Edits to a minibinder against a DUF1801 domain-containing protein from Cutibacterium avidum

Target sequence: MSDLLNETLRTHPNLVLVWKWNMPMLTDHGSFIASWSASAKHLALAFEAATLDAFTERIIDEGYTRSKKMWQVRWDQPVPWPLIDDMLGHAIEAKKDCTTFWAR

Starting binder, 91 residues: SNPYVDDKDVEVFKRVIKFYIDKLDADKITADELADEVDSLFYNKDFIKISNKDEDLQGIAFYLVVMLELDDEEIKNSILEVAKKLIKENQ

Folding the sequences together gives this model.
């Protein structure tokens, strides 16, 4: 968990970590980008629907699983940094002029 | 634009979320069924308009869906208590 978060902030240094609704949330200019969670079996990455919908086919084609608001990487799978970075970059660009926490 | 969000519209969605929480508490639906119902609100244009005025309602809905999907029974009760508290504060 902490290694993933440290790598994400290293490659996306303008992201700011905040805690809202008992979740660690990565924000850009005060707007939500992504949240990371972990369970016994998975690393889970939550995004808003627009970002998940744009990447759903790639998530599945690369061998990962999407649920309602997140997609999952099992602990025995490789961490797909190119996919993670592309999704983060997509969300950052889509919300660059967003002035609200959630997308409009 | 920035349309007026009626207090009645916010209250309707709080009642919907509370209705499904109450059904889970009564063992009438599963946690995954609650998450499904709350997730469907993110495809409702009126619910999305609330994010212009009340980020906490959408934030609680997002929190519920995400945390119920983690399949972590130990935090489920704290998730529901946070959601109930926020809904109660506006009634």
């Amino acid at each position: 968990m902490s290694d993933l978060l440290n790598e994400t902030l290293r490659t996306h240094p303008n992201l700011v970590l905040v805690w809202k609704w008992n979740m660690p949330m990565l924000t850009d200019h005060g707007s939500f980008i992504a949240s990371w969670s972990a369970s016994a079996k998975h690393l889970a990455l939550a995004f808003e629907a627009a970002t998940l919908d744009a990447f759903t086919e790639r998530i599945i084609d690369e061998g990962y699983t999407r649920s309602k608001k997140m997609w999952q990487v099992r602990w025995d799978q490789p961490v797909p940094w190119p996919l993670i970075d592309d999704m983060l970059g997509h969300a950052i660009e889509a919300k660059k002029d967003c002035t609200t926490f959630w997308a409009r | 634009s920035n349309p007026y969000v009626d207090d009645k519209d916010v209250e309707v969605f709080k009642r919907v979320i509370k209705f499904y929480i109450d059904k889970l508490d009564a063992d009438k639906i599963t946690a995954d069924e609650l998450a499904d119902e709350v997730d469907s609100l993110f495809y409702n244009k009126d619910f999305i308009k609330i994010s212009n005025k009340d980020e906490d309602l959408q934030g609680i809905a997002f929190y519920l869906v995400v945390m119920l999907e983690l399949d972590d029974e130990e935090i489920k009760n704290s998730i529901l208590e946070v959601a109930k508290k926020l809904i109660k504060e506006n009634q």

The target site combines a hydrophobic patch around Trp21, Met23 and Trp102 with the basic residues Lys68, Lys69 and Arg104. The binder lays helix 4 across it, helped by helices 2 and 3. All structures and binding effects here are computed rather than measured. Each round edits the template, meaning the best binder so far.

Round 1 makes Q58L and F62E. Binder Gln58 touches target Trp102, while binder Phe62 nestles among target Met23, Met25, Phe32, Ala46, Lys69 and Trp102. Relative to the template, the pair greatly weakens the predicted association. No reliable pose emerges, probably because a carboxylate is costly to bury in that hydrophobic pocket.

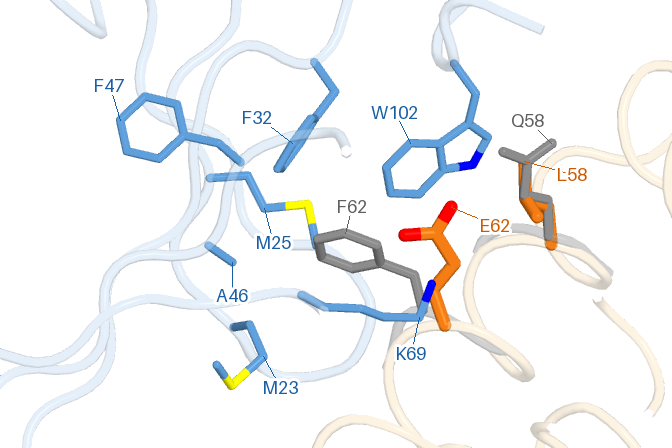
F62E and Q58L near target Met23, Phe32 and Trp102, with old side chains gray, new ones orange and target residues blue. Dashes in these pictures mark polar contacts in a single prediction; the discussion ignores those that don't recur across predictions.

Round 2 pairs F62E with A35Q, at an alanine touching target Lys68. Following these edits, the modelled complex shows severely impaired binding. The pose is again uncertain, and suspicion falls on the shared F62E.

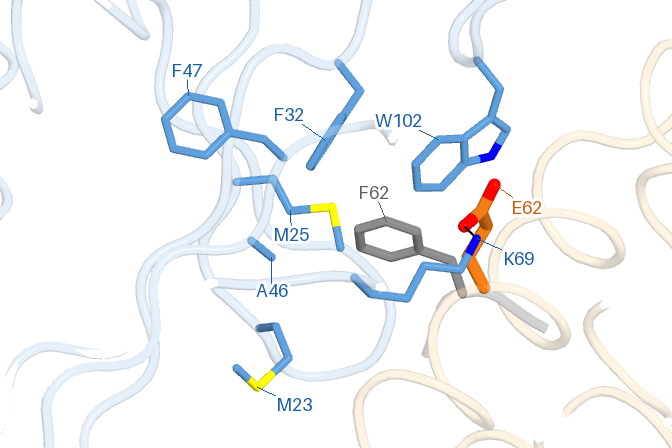
F62E among target Met23, Phe32, Ala46 and Trp102.

Round 3 combines D39P, Y63S and E69R. The aspartate pairs with target Lys69, the tyrosine covers target Trp21 through Met23, and the glutamate hydrogen-bonds to target Ser67 and the adjoining backbone. The variant is predicted to engage far less strongly than the template. It has no dependable pose; a proline in helix 2, a lost ring and a reversed charge could each contribute.

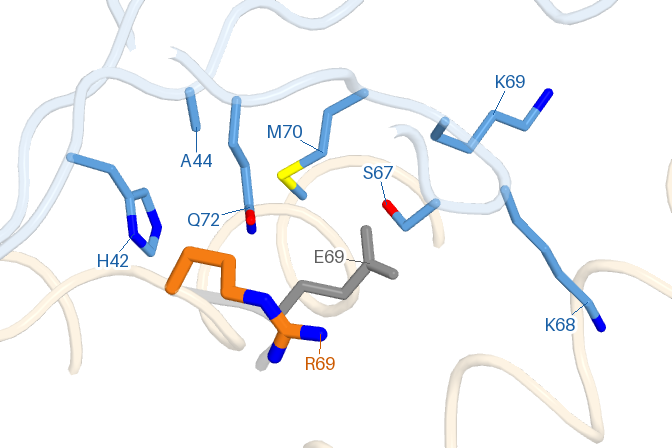
E69R beside target Ser67, Lys68 and Lys69.

Round 4 makes E55F and V66A in helix 4. The glutamate contacts target Lys20, Phe101 and Trp102, and the valine target Met23 and Met70. Modelling suggests essentially unchanged binding, so the template stays. Binder Phe55 finds no steady partner, but Ala66 touches target Lys69 and Met70, and binder Asp56 takes over the salt bridge to target Lys20, perhaps compensating.

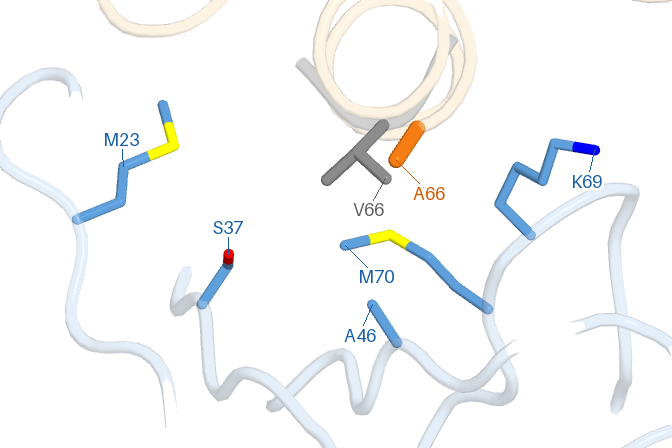
V66A near target Met23, Lys69 and Met70.

Round 5 makes I48L and N52R in helix 3, where the isoleucine grazes target Ala103 and the asparagine rests on target Arg104. When you put both in, predicted affinity holds. The replacements only brush target Arg104 and Thr100, respectively, suggesting peripheral positions. Neither is kept.

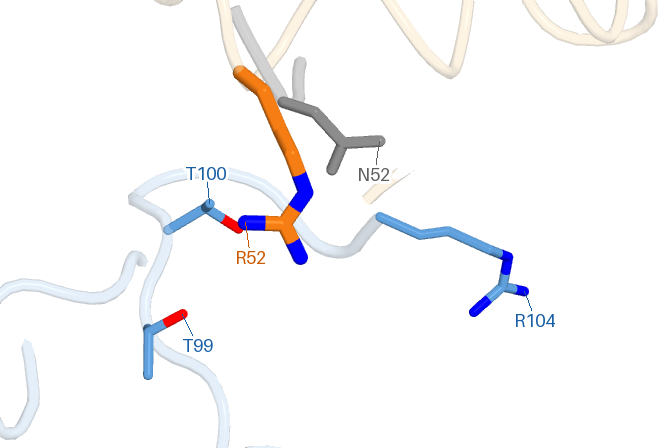
N52R near target Thr100 and Arg104.

Round 6 makes D56A and V65D. The old aspartate hydrogen-bonds to target Trp21, and the valine lies against target Lys68 and Lys69. The variant is expected to be less able to bind. Its pose is unresolved. The missing hydrogen bond may matter, or the lysines' hydrocarbon stems may prefer a nonpolar neighbor.

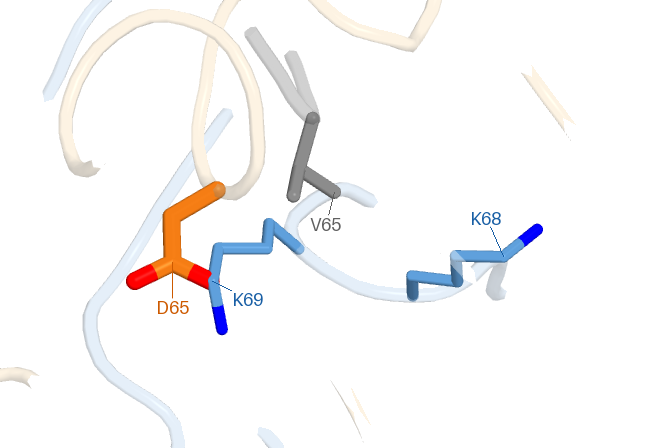
V65D, overlaid on the template's pose, beside target Lys68 and Lys69.

Round 7 makes E55D, shortening the glutamate that pairs with target Lys20, and D72Q, at a loop residue without steady contact. Relative to the template, they strengthen the predicted association and are carried forward. Binder Asp55 gives up the salt bridge, adds contact with target Trp21 and keeps its backbone hydrogen bond to target Trp102. The shorter acid may fit this aromatic edge better, though neither edit is isolated.

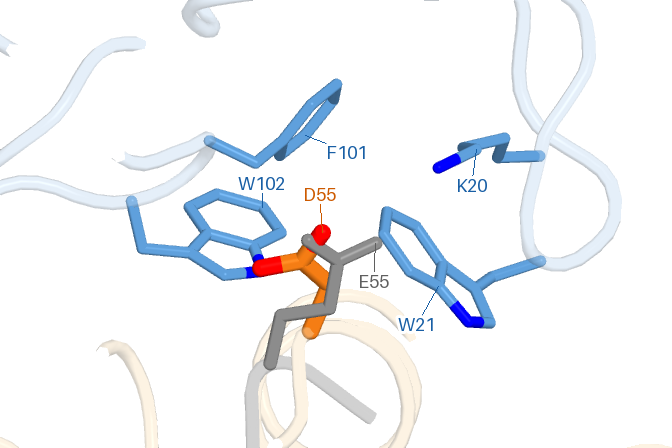
E55D among target Lys20, Trp21, Phe101 and Trp102.

Round 8 makes I21G, at a loop position without steady contact, and E69D, at the acid gripping target Ser67 through Met70. Following these edits, the modelled complex shows improved binding, and both join the template. Binder Asp69 retains the bonds to target Ser67 and Lys68, while binder Gly21 still has no partner. Binder Ala35 and Ile60 pick up contacts, so the shorter acid may let the helices settle closer, although the glycine could also contribute.

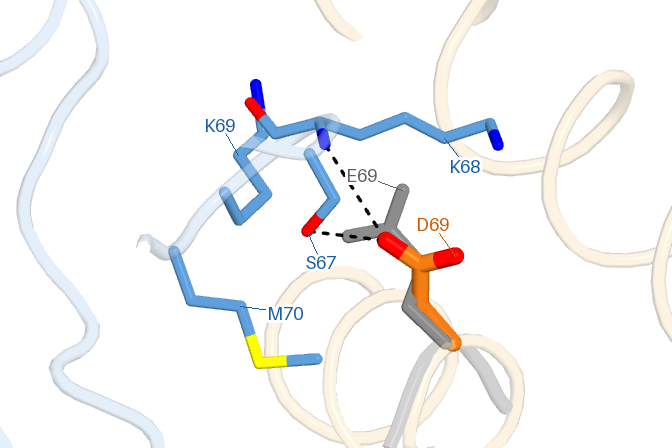
E69D against target Ser67, Lys68 and Met70.

Round 9 combines I50L, N52K and Q58F. The isoleucine has no steady partner, the asparagine touches target Arg104, and the glutamine target Trp102. Modelling suggests about the same binding, and the template stands. The lysine and phenylalanine keep the same partners, apparently exchanging one adequate contact for another.

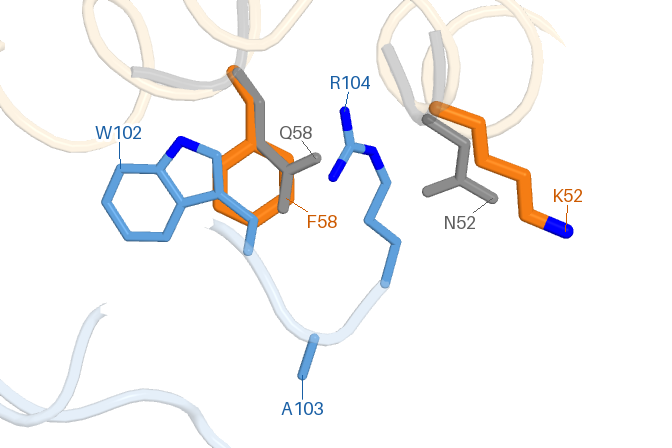
Q58F and N52K near target Trp102 and Arg104.

Round 10 makes D36R and D71K, at acids salt-bridged to target Lys68 and Lys41, respectively. With these in the binder, predicted affinity falls sharply. No convincing pose remains, plausibly because both attractions become repulsions.

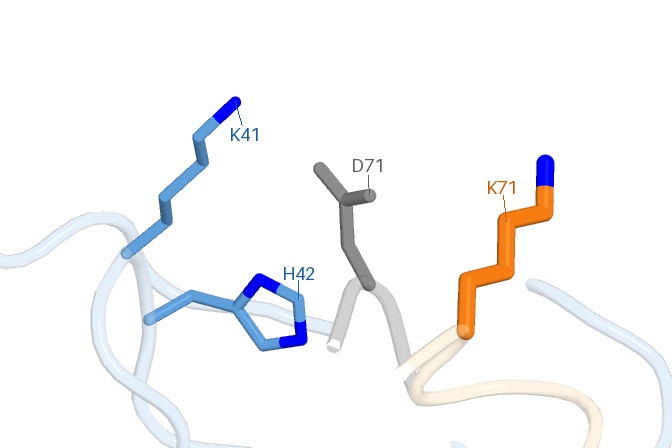
D71K beside target Lys41 and His42.

Round 11 combines F42L, G59L and D71H. The phenylalanine leans on target Lys69, the glycine skims target Trp21 and Trp102, and the aspartate pairs with target Lys41. The variant is expected to be much less able to bind. It cannot be placed reliably. Crowding of the tryptophans, lost packing and lost charge are all possible causes.

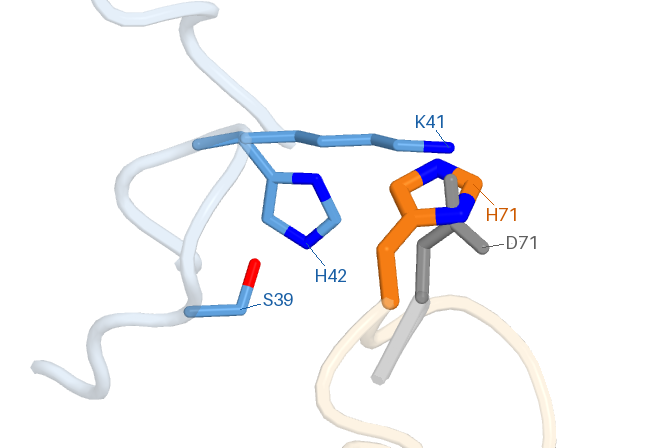
D71H, overlaid on the template's pose, near target Ser39, Lys41 and His42.

Round 12 makes A35Y, at the alanine against target Lys68, and D56E, at the acid hydrogen-bonded to target Trp21. Relative to the template, they greatly weaken the computed association. No trustworthy pose results; one or both positions may lack room for a larger side chain.

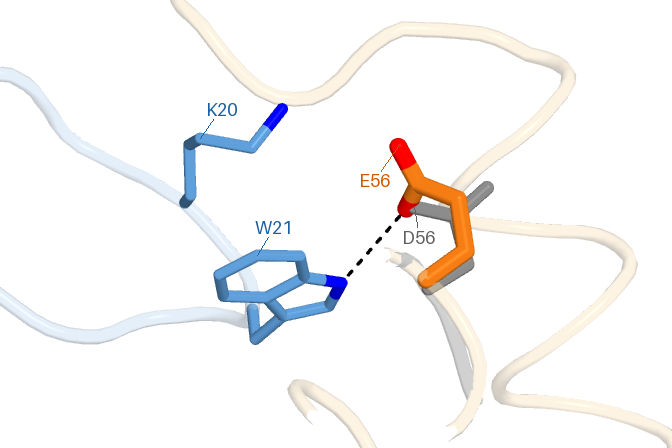
D56E near target Lys20 and Trp21.

Round 13 tries N52K and Q58F alone, at the residues touching target Arg104 and Trp102. Following them, the modelled complex shows much the same binding, and neither is kept. Binder Lys52 adds a backbone hydrogen bond to target Arg104 without evident benefit.

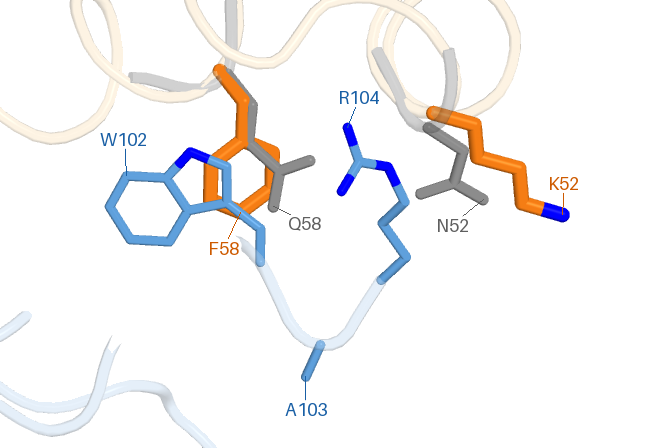
Q58F and N52K beside target Trp102, Ala103 and Arg104.

Round 14 makes D69Y and D71F, at the acids paired with target Lys68 and Lys41. The variant is predicted to engage far less strongly than the template. The tyrosine rests on target Lys68 and the phenylalanine on target Ser39, but both salt bridges and the hydrogen bonds of binder Asp69 disappear. Aromatic packing seems a poor substitute here.

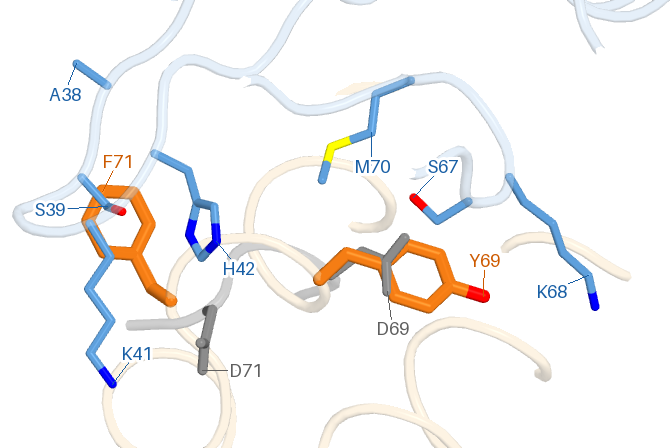
D69Y and D71F near target Ser39, Lys41, Ser67 and Lys68.

Round 15 repeats N52K and Q58F, facing target Arg104 and Trp102, and adds E81K at a helix 5 position without steady contact. Modelling suggests little change in binding, so the template stays. Binder Lys81 also finds no partner, which may explain why this charge reversal is tolerated.

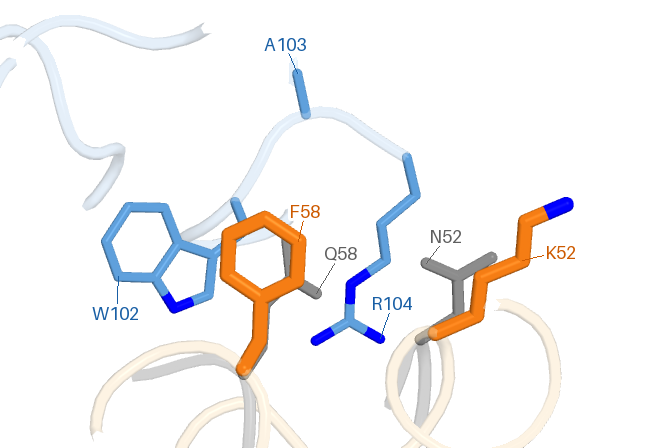
Q58F and N52K with target Trp102 and Arg104.

Round 16 combines A35G, D55F and V65S. The alanine and valine both touch target Lys68, and the aspartate meets target Trp21 and Trp102. When you put these in, predicted affinity drops steeply. No clear pose is found. Since phenylalanine at binder position 55 is tolerated in round 4, lost packing or helix stability from the other edits may matter, although the template differs.

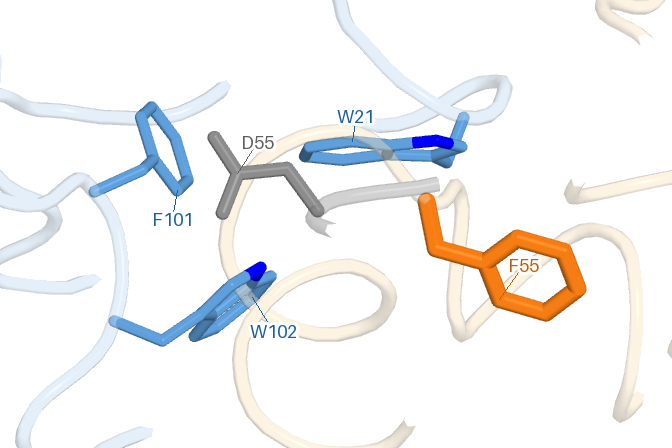
D55F, overlaid on the template's pose, near target Trp21, Phe101 and Trp102.

Round 17 combines D46E, N52K and Q58W. The aspartate has no steady contact, while the asparagine and glutamine touch target Arg104 and Trp102. The variant is expected to be better able to bind and becomes the template. Binder Trp58 spans target Trp102 and Arg104, and binder Ser51 gains a backbone hydrogen bond to that arginine. Because N52K with Q58F is neutral, the broader indole is a likely cause, though D46E cannot be excluded.

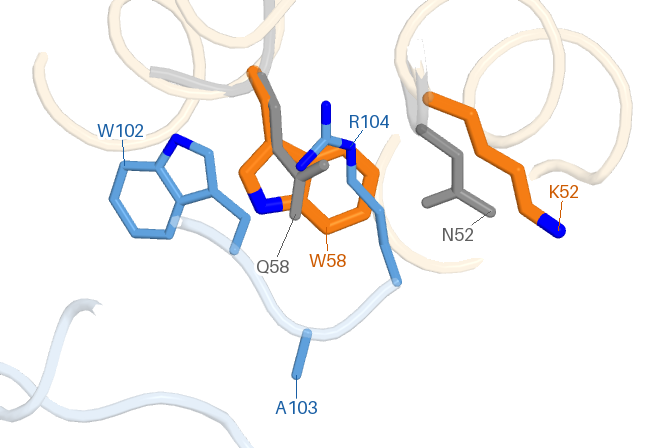
Q58W and N52K near target Trp102 and Arg104.

Round 18 makes V66H, at the valine on target Met23, and D69E, at the acid bonded to target Ser67 and Lys68. Relative to the template, they weaken the predicted association. Binder His66 adds a hydrogen bond to target Ser37, but binder Glu69 lacks the salt bridge to target Lys68. This fits the apparent preference for aspartate in round 8, though a polar ring between methionines may also be costly.

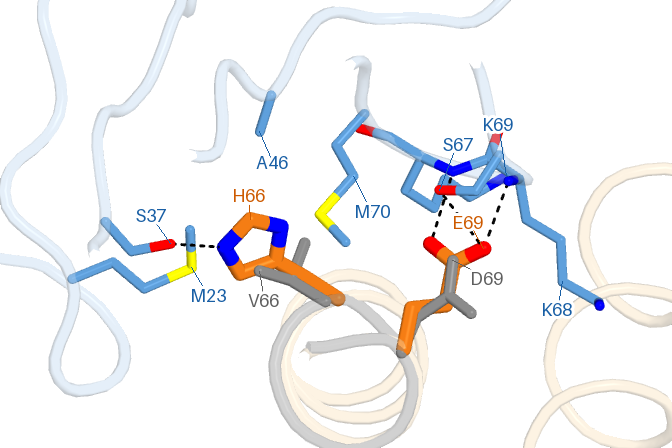
D69E and V66H among target Met23, Ser37, Ser67 and Lys68.

Round 19 combines Y43Q, S51W and D55W. The tyrosine grazes target Ala49 and Lys69, while the serine and aspartate both bond to target Arg104. Following these edits, the modelled complex shows severely impaired binding. No credible pose emerges, perhaps because bulky rings replace the arginine's polar partners.

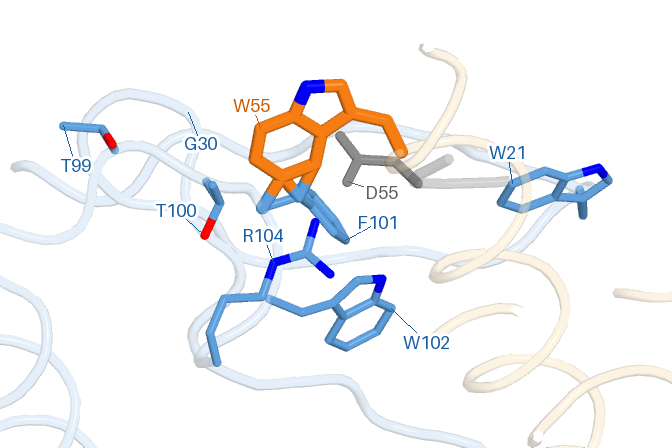
D55W near target Trp21, Trp102 and Arg104.

The best design comes from round 17 and carries I21G, D46E, N52K, E55D, Q58W, E69D and D72Q. It has a confidently modelled interface and is predicted to bind far better than the start.

Its sequence: SNPYVDDKDVEVFKRVIKFYGDKLDADKITADELADEVDSLFYNKEFIKISKKDDDLWGIAFYLVVMLDLDQEEIKNSILEVAKKLIKENQ

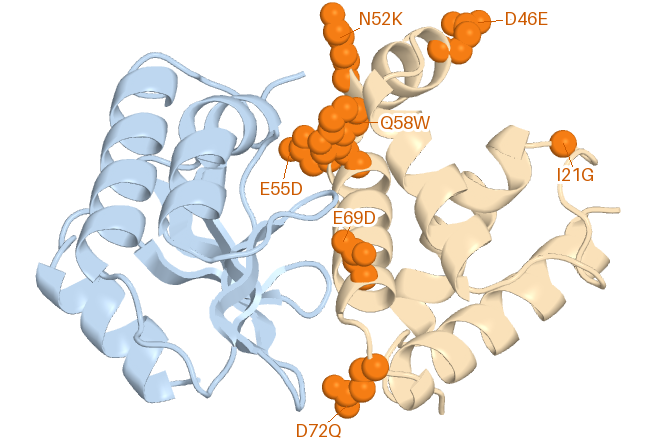
The whole final complex, with the target pale blue, the binder pale orange and side chains that differ from the start as orange spheres.

The predictions favor a hydrophobic face on binder helix 4: Phe62 in the pocket lined by target Met23, Phe32 and Trp102, with binder Ile60, Tyr63, Val65 and Val66 around it. At one end, they favor binder Trp58 against target Trp102 and Arg104, a small polar Ser51 on the binder for that arginine, and short acids at binder positions 55 and 56 beside target Trp21.

Elsewhere they favor acids facing lysines: binder Asp36 and Asp69 for target Lys68, binder Asp39 for target Lys69, and binder Asp71 for target Lys41. Binder positions 48, 50, 52 and 81 appear tolerant. With the caution that every edit comes in combination, the predictions argue against charge at binder position 62, reversing or removing those lysine-facing acids, polar residues at 65, and bulk at 35, 51 or 59.